The target was a contractile injection system tube protein N-terminal domain-containing protein from a Planctomycetota bacterium, possibly just one domain of it: MQENLNELVKAELTHLDTLETVTVDWNPNKYTVSKRRQLTAAGMRGASPAPCEEHFSTQLFLDSTRRAPQERNLRELAQKLEGWMDADSAAGLPPRIVFLWGPFRFAGYIEQLDEEWVRFDPDGTPVRGFIQLQMRG

The starting design was a 92-residue minibinder: SEELYELKKKIVKKKFDEIEESAKDIAEDAKVLGKEYAQRVKENLEAEMNGVVKQEFGVGNSPKDREELKKQYPDVYEMVEKMKEEILGLFD

Co-folded model of the target and the binder:
Amino acid sequence: MQENLNELVKAELTHLDTLETVTVDWNPNKYTVSKRRQLTAAGMRGASPAPCEEHFSTQLFLDSTRRAPQERNLRELAQKLEGWMDADSAAGLPPRIVFLWGPFRFAGYIEQLDEEWVRFDPDGTPVRGFIQLQMRG
Amino acid sequence: SEELYELKKKIVKKKFDEIEESAKDIAEDAKVLGKEYAQRVKENLEAEMNGVVKQEFGVGNSPKDREELKKQYPDVYEMVEKMKEEILGLFD
Repeated sequence: MQENLNELVKAELTHLDTLETVTVDWNPNKYTVSKRRQLTAAGMRGASPAPCEEHFSTQLFLDSTRRAPQERNLRELAQKLEGWMDADSAAGLPPRIVFLWGPFRFAGYIEQLDEEWVRFDPDGTPVRGFIQLQMRG
Repeated sequence: SEELYELKKKIVKKKFDEIEESAKDIAEDAKVLGKEYAQRVKENLEAEMNGVVKQEFGVGNSPKDREELKKQYPDVYEMVEKMKEEILGLFD
């Protein structure tokens, strides 16, 4: 008889160059994938079709109140994600990021992070909040 | 077979108890932050509980899935519905 044999699969974000990973405390309640192909006049005449545009969005709920003290500061997690939006290669492109949750994978770039902090320790450290994440494939 | 069923039921109960413990602290914030916050968090908590049930019993939370759970595993269905109501009710 085994306890904790099947841990719930959690969503995670991974920086593909460094393999650094951020794992959520709570899985999202939903996510949205948007895929659009624009047909051009050349494509209608038998040329190759235009590439598809892909977008992904979800809301992350973050709660560090039960974490060890050194892991409580959610601004550090948020600053890591903000840094993943910056260009850091010789080509001047931001890194590719993968959102992974079970069988679902979306690879692309973080386009937008909206942060909302709702609970703070007495020293002002945010310990509960939301991040709205938008990515482009 | 019956022993495996009882083990899975125990696992779901234990994980729901852990979720409830976290939810009690989270729900205290709802008294100040209001019902929009409460609703957003309830949705995440419910998704987590649904994921636990799906992982152990292979059943989701669509109306068809809930009917199947009720028919095949009626005591698990009743436990899950009762605990969801108790946990989500913390945000009333």

The site combined target loops, bearing N6, L8, K10, W26 and N27, with strands bearing F61, V118, R119, R128 and F130. The binder lay against it with helices 1 and 2. All structures and binding effects here were computed, and none was measured. Each mutant was built on, and compared with, the best design so far, called the baseline.

Changing L to F at position 33 and E to K at position 48 was predicted to destabilize the complex greatly. No reliable pose emerged. Binder L33 had rested on target V118, while binder E48 had packed against target L8 and W26, paired with K10 and hydrogen-bonded to the N27 backbone. A lysine could repel K10, though the bulkier residue at 33 may also have mattered.

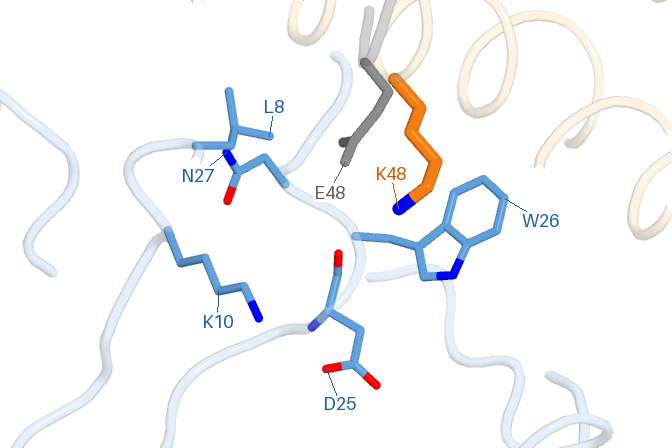
E to K at position 48 near target L8, K10, W26 and N27, with the old side chain gray, the new one orange and target residues blue. Only one of the repeated predictions is pictured each time, with dashes for its possible hydrogen bonds; only those that persist from model to model count as bonds in the text.

With K to A at position 15 and V to N at position 41, predicted affinity decreased. Binder residue 15 lost its hydrogen bond to the target N6 backbone, and residue 41, formerly packed on target F61, only grazed F61 and F130. A polar amide may have suited those rings poorly. Binder R40 also lost its bond to target Q59.

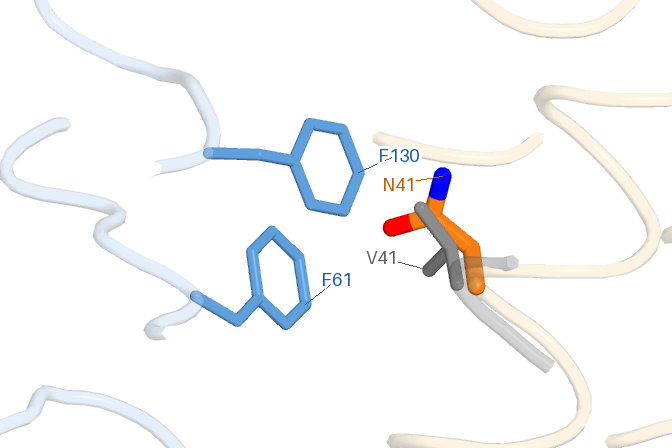
V to N at position 41, beside target F61 and F130.

A mutant carrying D to R at position 25 and E to M at position 48 was far inferior by the score. Its placement was uncertain. Binder D25 had formed salt bridges with target R119 and R128, which an arginine would probably repel, and methionine could not replace binder E48's charge pairing.

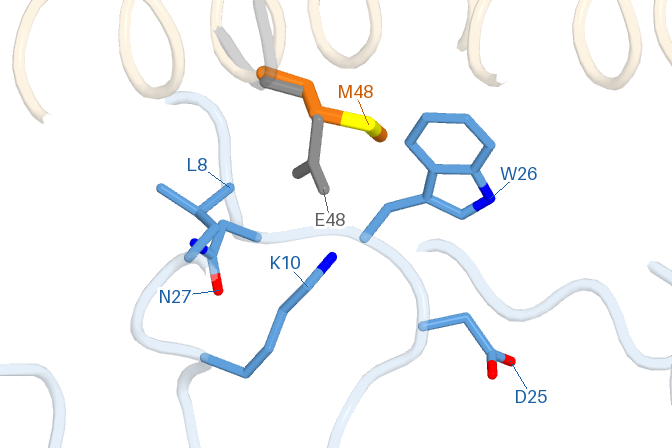
E to M at position 48, overlaid on the baseline pose near target L8, K10, W26 and N27.

Substituting D to W at position 25 and L to Y at position 33 was predicted to impair binding severely. Again the model found no dependable pose. Tryptophan removed the charge facing the target's arginines, and tyrosine may have crowded target V118.

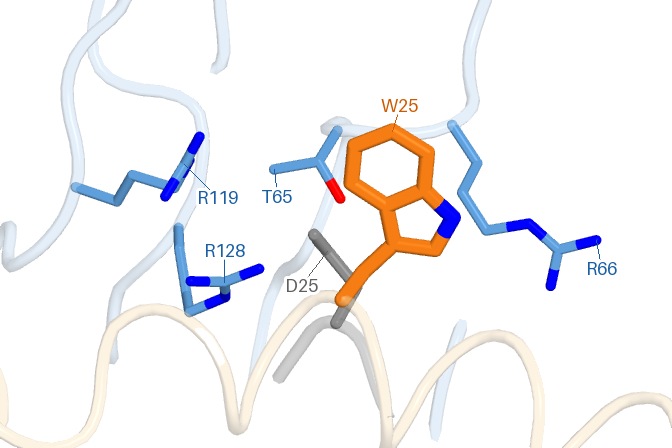
D to W at position 25, with target R66, R119 and R128.

Predicted affinity fell with I to L at position 19 and V to T at position 52. Residue 19 still met target W26, and residue 52 still skimmed target L8. However, binder S22 lost its packing on W26 and binder E48 its packing on L8, suggesting that modest changes had shifted the neighboring fit.

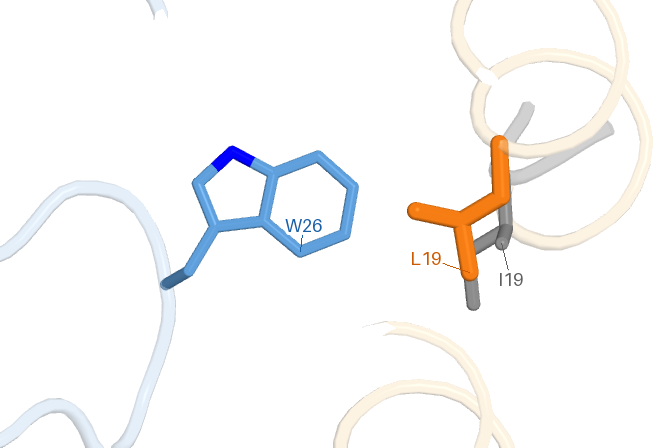
I to L at position 19, beside target W26.

Together, Y to H at position 37 and R to H at position 40 were predicted to destabilize the complex sharply. No trustworthy pose remained. Binder Y37 had covered target V118 and F130, while binder R40 had hydrogen-bonded to Q59, paired with E116 and leaned on F130. Histidines, shorter and mostly uncharged, probably could not do the same work.

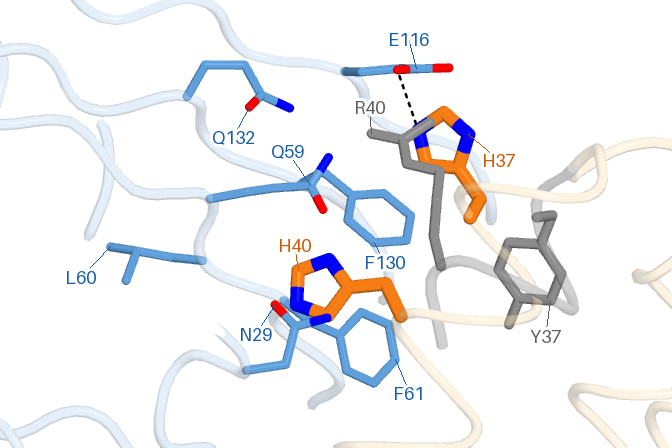
Y to H at position 37 and R to H at position 40, with target Q59, F61, E116 and F130.

Combining E to K at position 43 with E to L at position 56 was predicted to improve binding, and this mutant became the baseline. Residue 43 still packed on target N29 but lost its hydrogen bond there. Residue 56, previously just brushing target N6, now packed on target L5, a plausible hydrophobic gain. Binder K15 traded its N6 bond for a salt bridge with target E7.

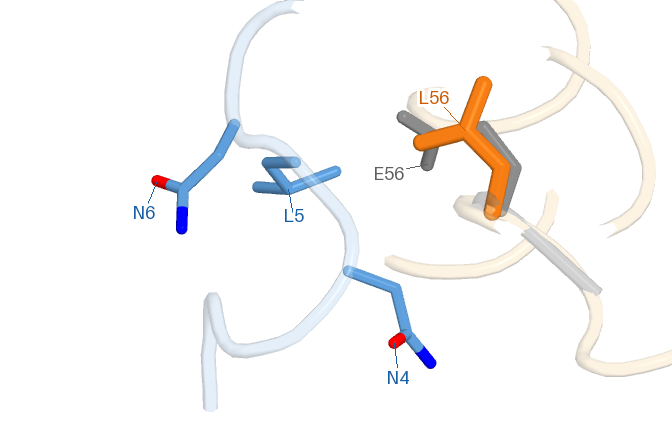
E to L at position 56, near target N4, L5 and N6.

Exchanging D to E at position 17 left predicted affinity essentially unchanged, so the baseline stood. Neither acid made lasting contact with the target.

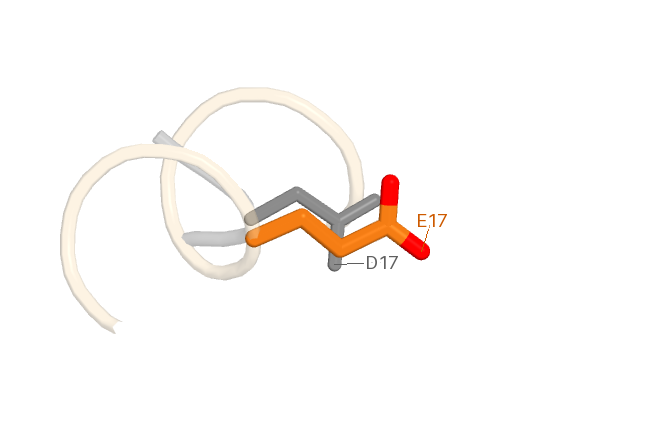
D to E at position 17, with no target residue near enough to draw.

The pair V to A at position 41 and N to V at position 44 was far superior by the score and was carried forward. Residue 41 gave up its packing on target F61 and F130. Residue 44 lost a hydrogen bond to the target N27 backbone but now touched W26 as well as F61, and binder Y37 reached target R128. Valine probably suited the two aromatic rings better than an amide, perhaps with alanine making room, but neither substitution was tested alone.

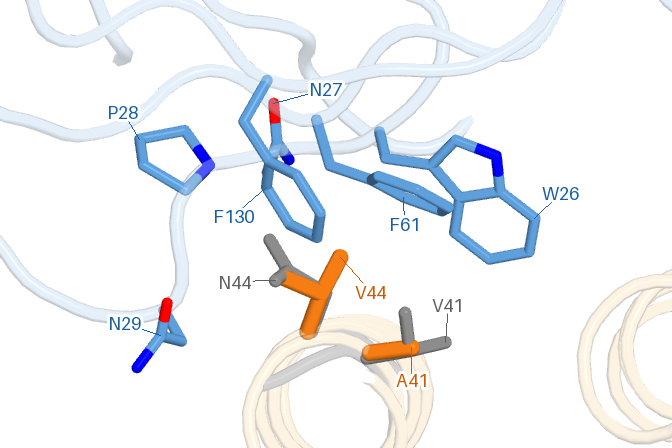
V to A at position 41 and N to V at position 44, with target W26, N27, F61 and F130.

Neither gain nor loss was predicted for I to F at position 19 with K to E at position 43, and neither was kept. Packing on target W26 and N29, respectively, persisted. Restoring the glutamate at no apparent cost hinted that binder L56 had driven the earlier gain.

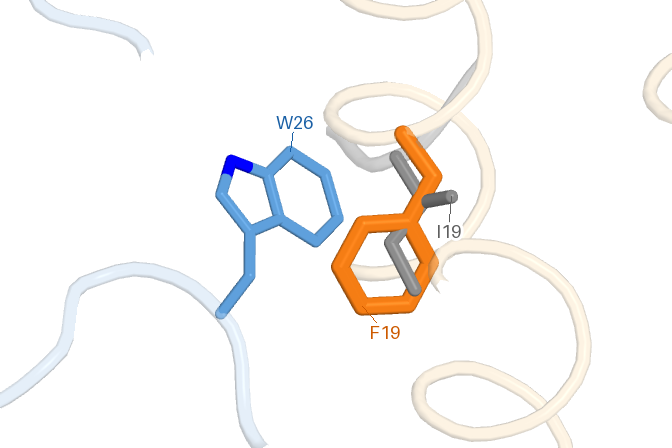
I to F at position 19, next to target W26.

The substitution L to F at position 56 was about level with the baseline by the score and was not adopted. The ring packed on target L5 as leucine had, so extra bulk apparently added little.

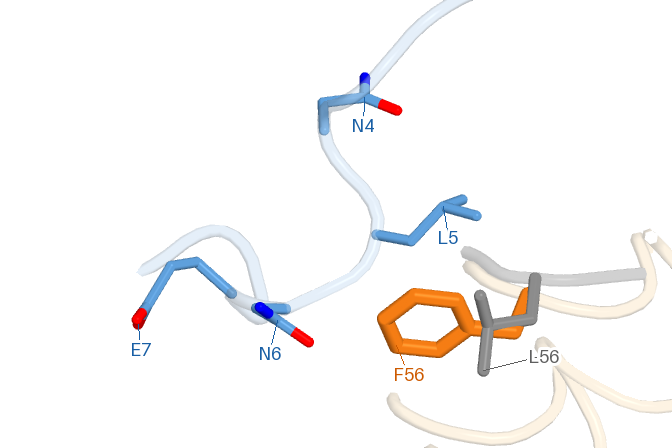
L to F at position 56, along target N4, L5, N6 and E7.

Introducing K to T at position 43 and G to L at position 51 was predicted to impair binding. Threonine kept the contact with target N29. Where glycine had scarcely met target L8, leucine packed on L8 and W101, but binder Y37 left target R128 and binder Q55 lost a bond to the target V9 backbone. The added bulk may have displaced the helix.

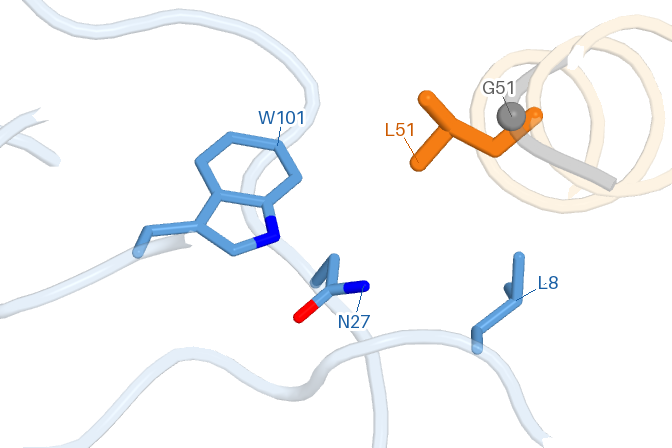
G to L at position 51, with target L8, N27 and W101.

Predicted affinity increased with K to L at position 15, which joined the baseline. The salt bridge to target E7 disappeared and leucine only grazed target N6, so its own contacts did not explain the gain. Binder I26 and V52 gained packing on target W26 and L8, respectively, suggesting an indirect effect.

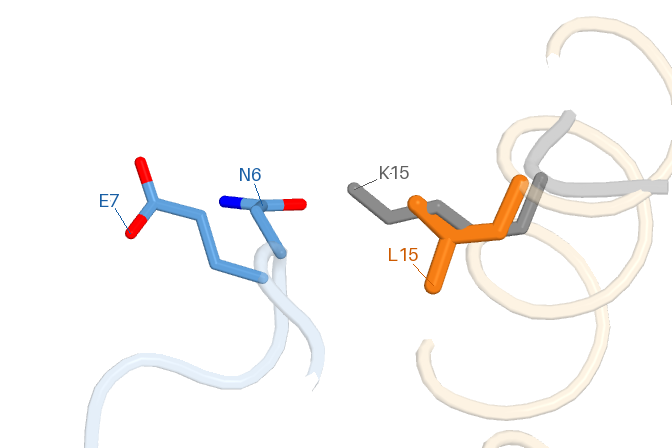
K to L at position 15, near target N6 and E7.

Pairing G to L at position 51 with L to Y at position 56 proved inferior by the score. The leucine reached target L8, N27 and W101, while the tyrosine kept target L5 and bonded to the N6 backbone. Yet the packing just gained by binder I26 and V52 was lost, again consistent with crowding at 51.

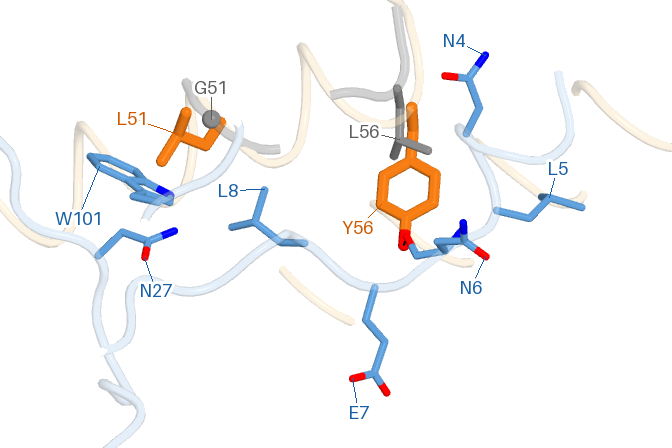
G to L at position 51 and L to Y at position 56, with target L5, N6, L8, N27 and W101.

Making K to E at position 14 and L to M at position 56 had no clear predicted effect, and the baseline was retained. Residue 14 lost only a glancing touch on target N6, and methionine supplied another nonpolar partner for target L5.

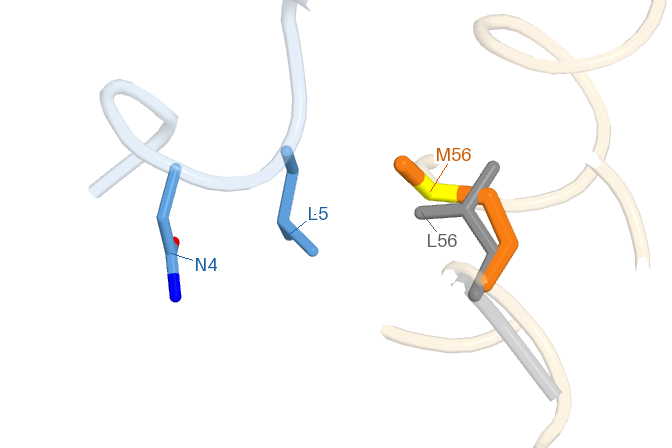
L to M at position 56, beside target N4 and L5.

The substitutions E to W at position 21 and E to F at position 48 were predicted to destabilize the complex. Residue 21 went from grazing target R66 to packing on it, with a backbone hydrogen bond. Phenylalanine lay against target L8, K10, W26 and N27, but this apparently could not make up for the lost salt bridge and hydrogen bond.

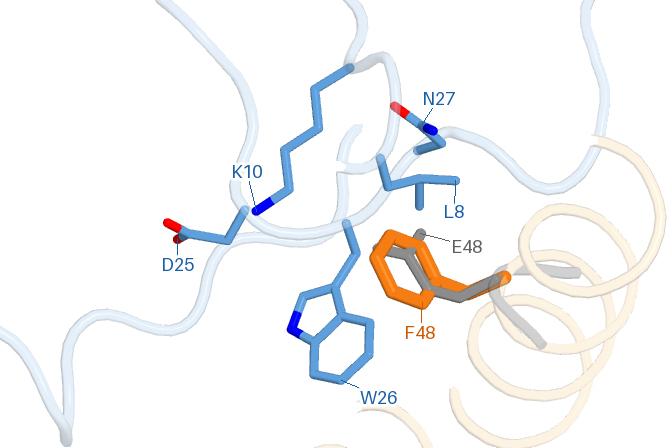
E to F at position 48, among target L8, K10, W26 and N27.

Predicted affinity dropped steeply with L to T at position 45 and E to I at position 48. No credible pose was found. Binder L45 and E48 had both contacted target W26, so a smaller, more polar residue at 45 and an uncharged one at 48 may have weakened the same patch.

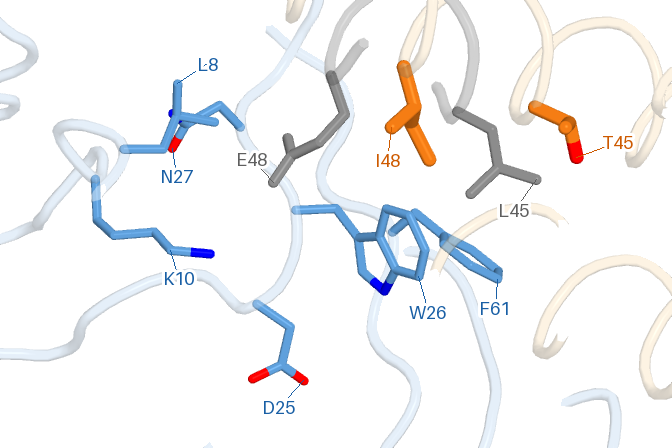
L to T at position 45 and E to I at position 48, with target L8, K10, W26, N27 and F61.

The best design overall had a confidently modelled interface and was far superior to the start by the score. It carried K to L at position 15, V to A at 41, E to K at 43, N to V at 44 and E to L at 56: SEELYELKKKIVKKLFDEIEESAKDIAEDAKVLGKEYAQRAKKVLEAEMNGVVKQLFGVGNSPKDREELKKQYPDVYEMVEKMKEEILGLFD

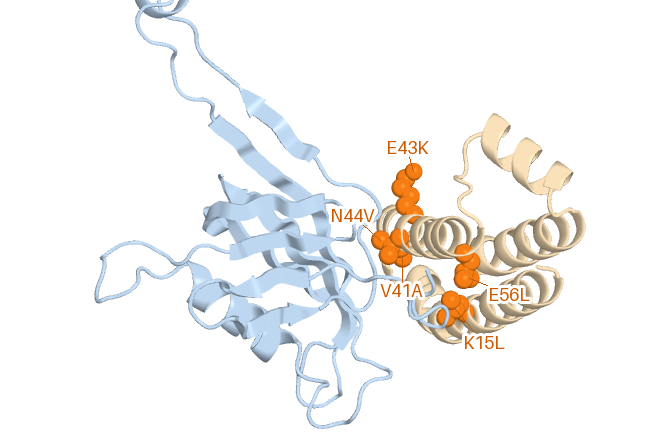
The final complex, with the target pale blue, the binder pale orange and side chains that differ from the start as orange spheres.

For this target, the predictions favored nonpolar cover for its W26 and F61, supplied by binder I19, I26, L45 and V44, the last paired with a small A41. Binder L33 and Y37 covered target V118, with Y37 also reaching F130. Leucine, phenylalanine or methionine at binder position 56 suited target L5, and leucine outperformed lysine at position 15.

Around that packing, the predictions favored complementary charges: binder D25 and D29 facing target R119 and R128, R40 facing target E116, and E48 facing target K10. They argued against replacing binder D25 or E48, placing aromatics at 33 or histidines at 37 and 40, and adding bulk at 51, although each warning came from paired substitutions.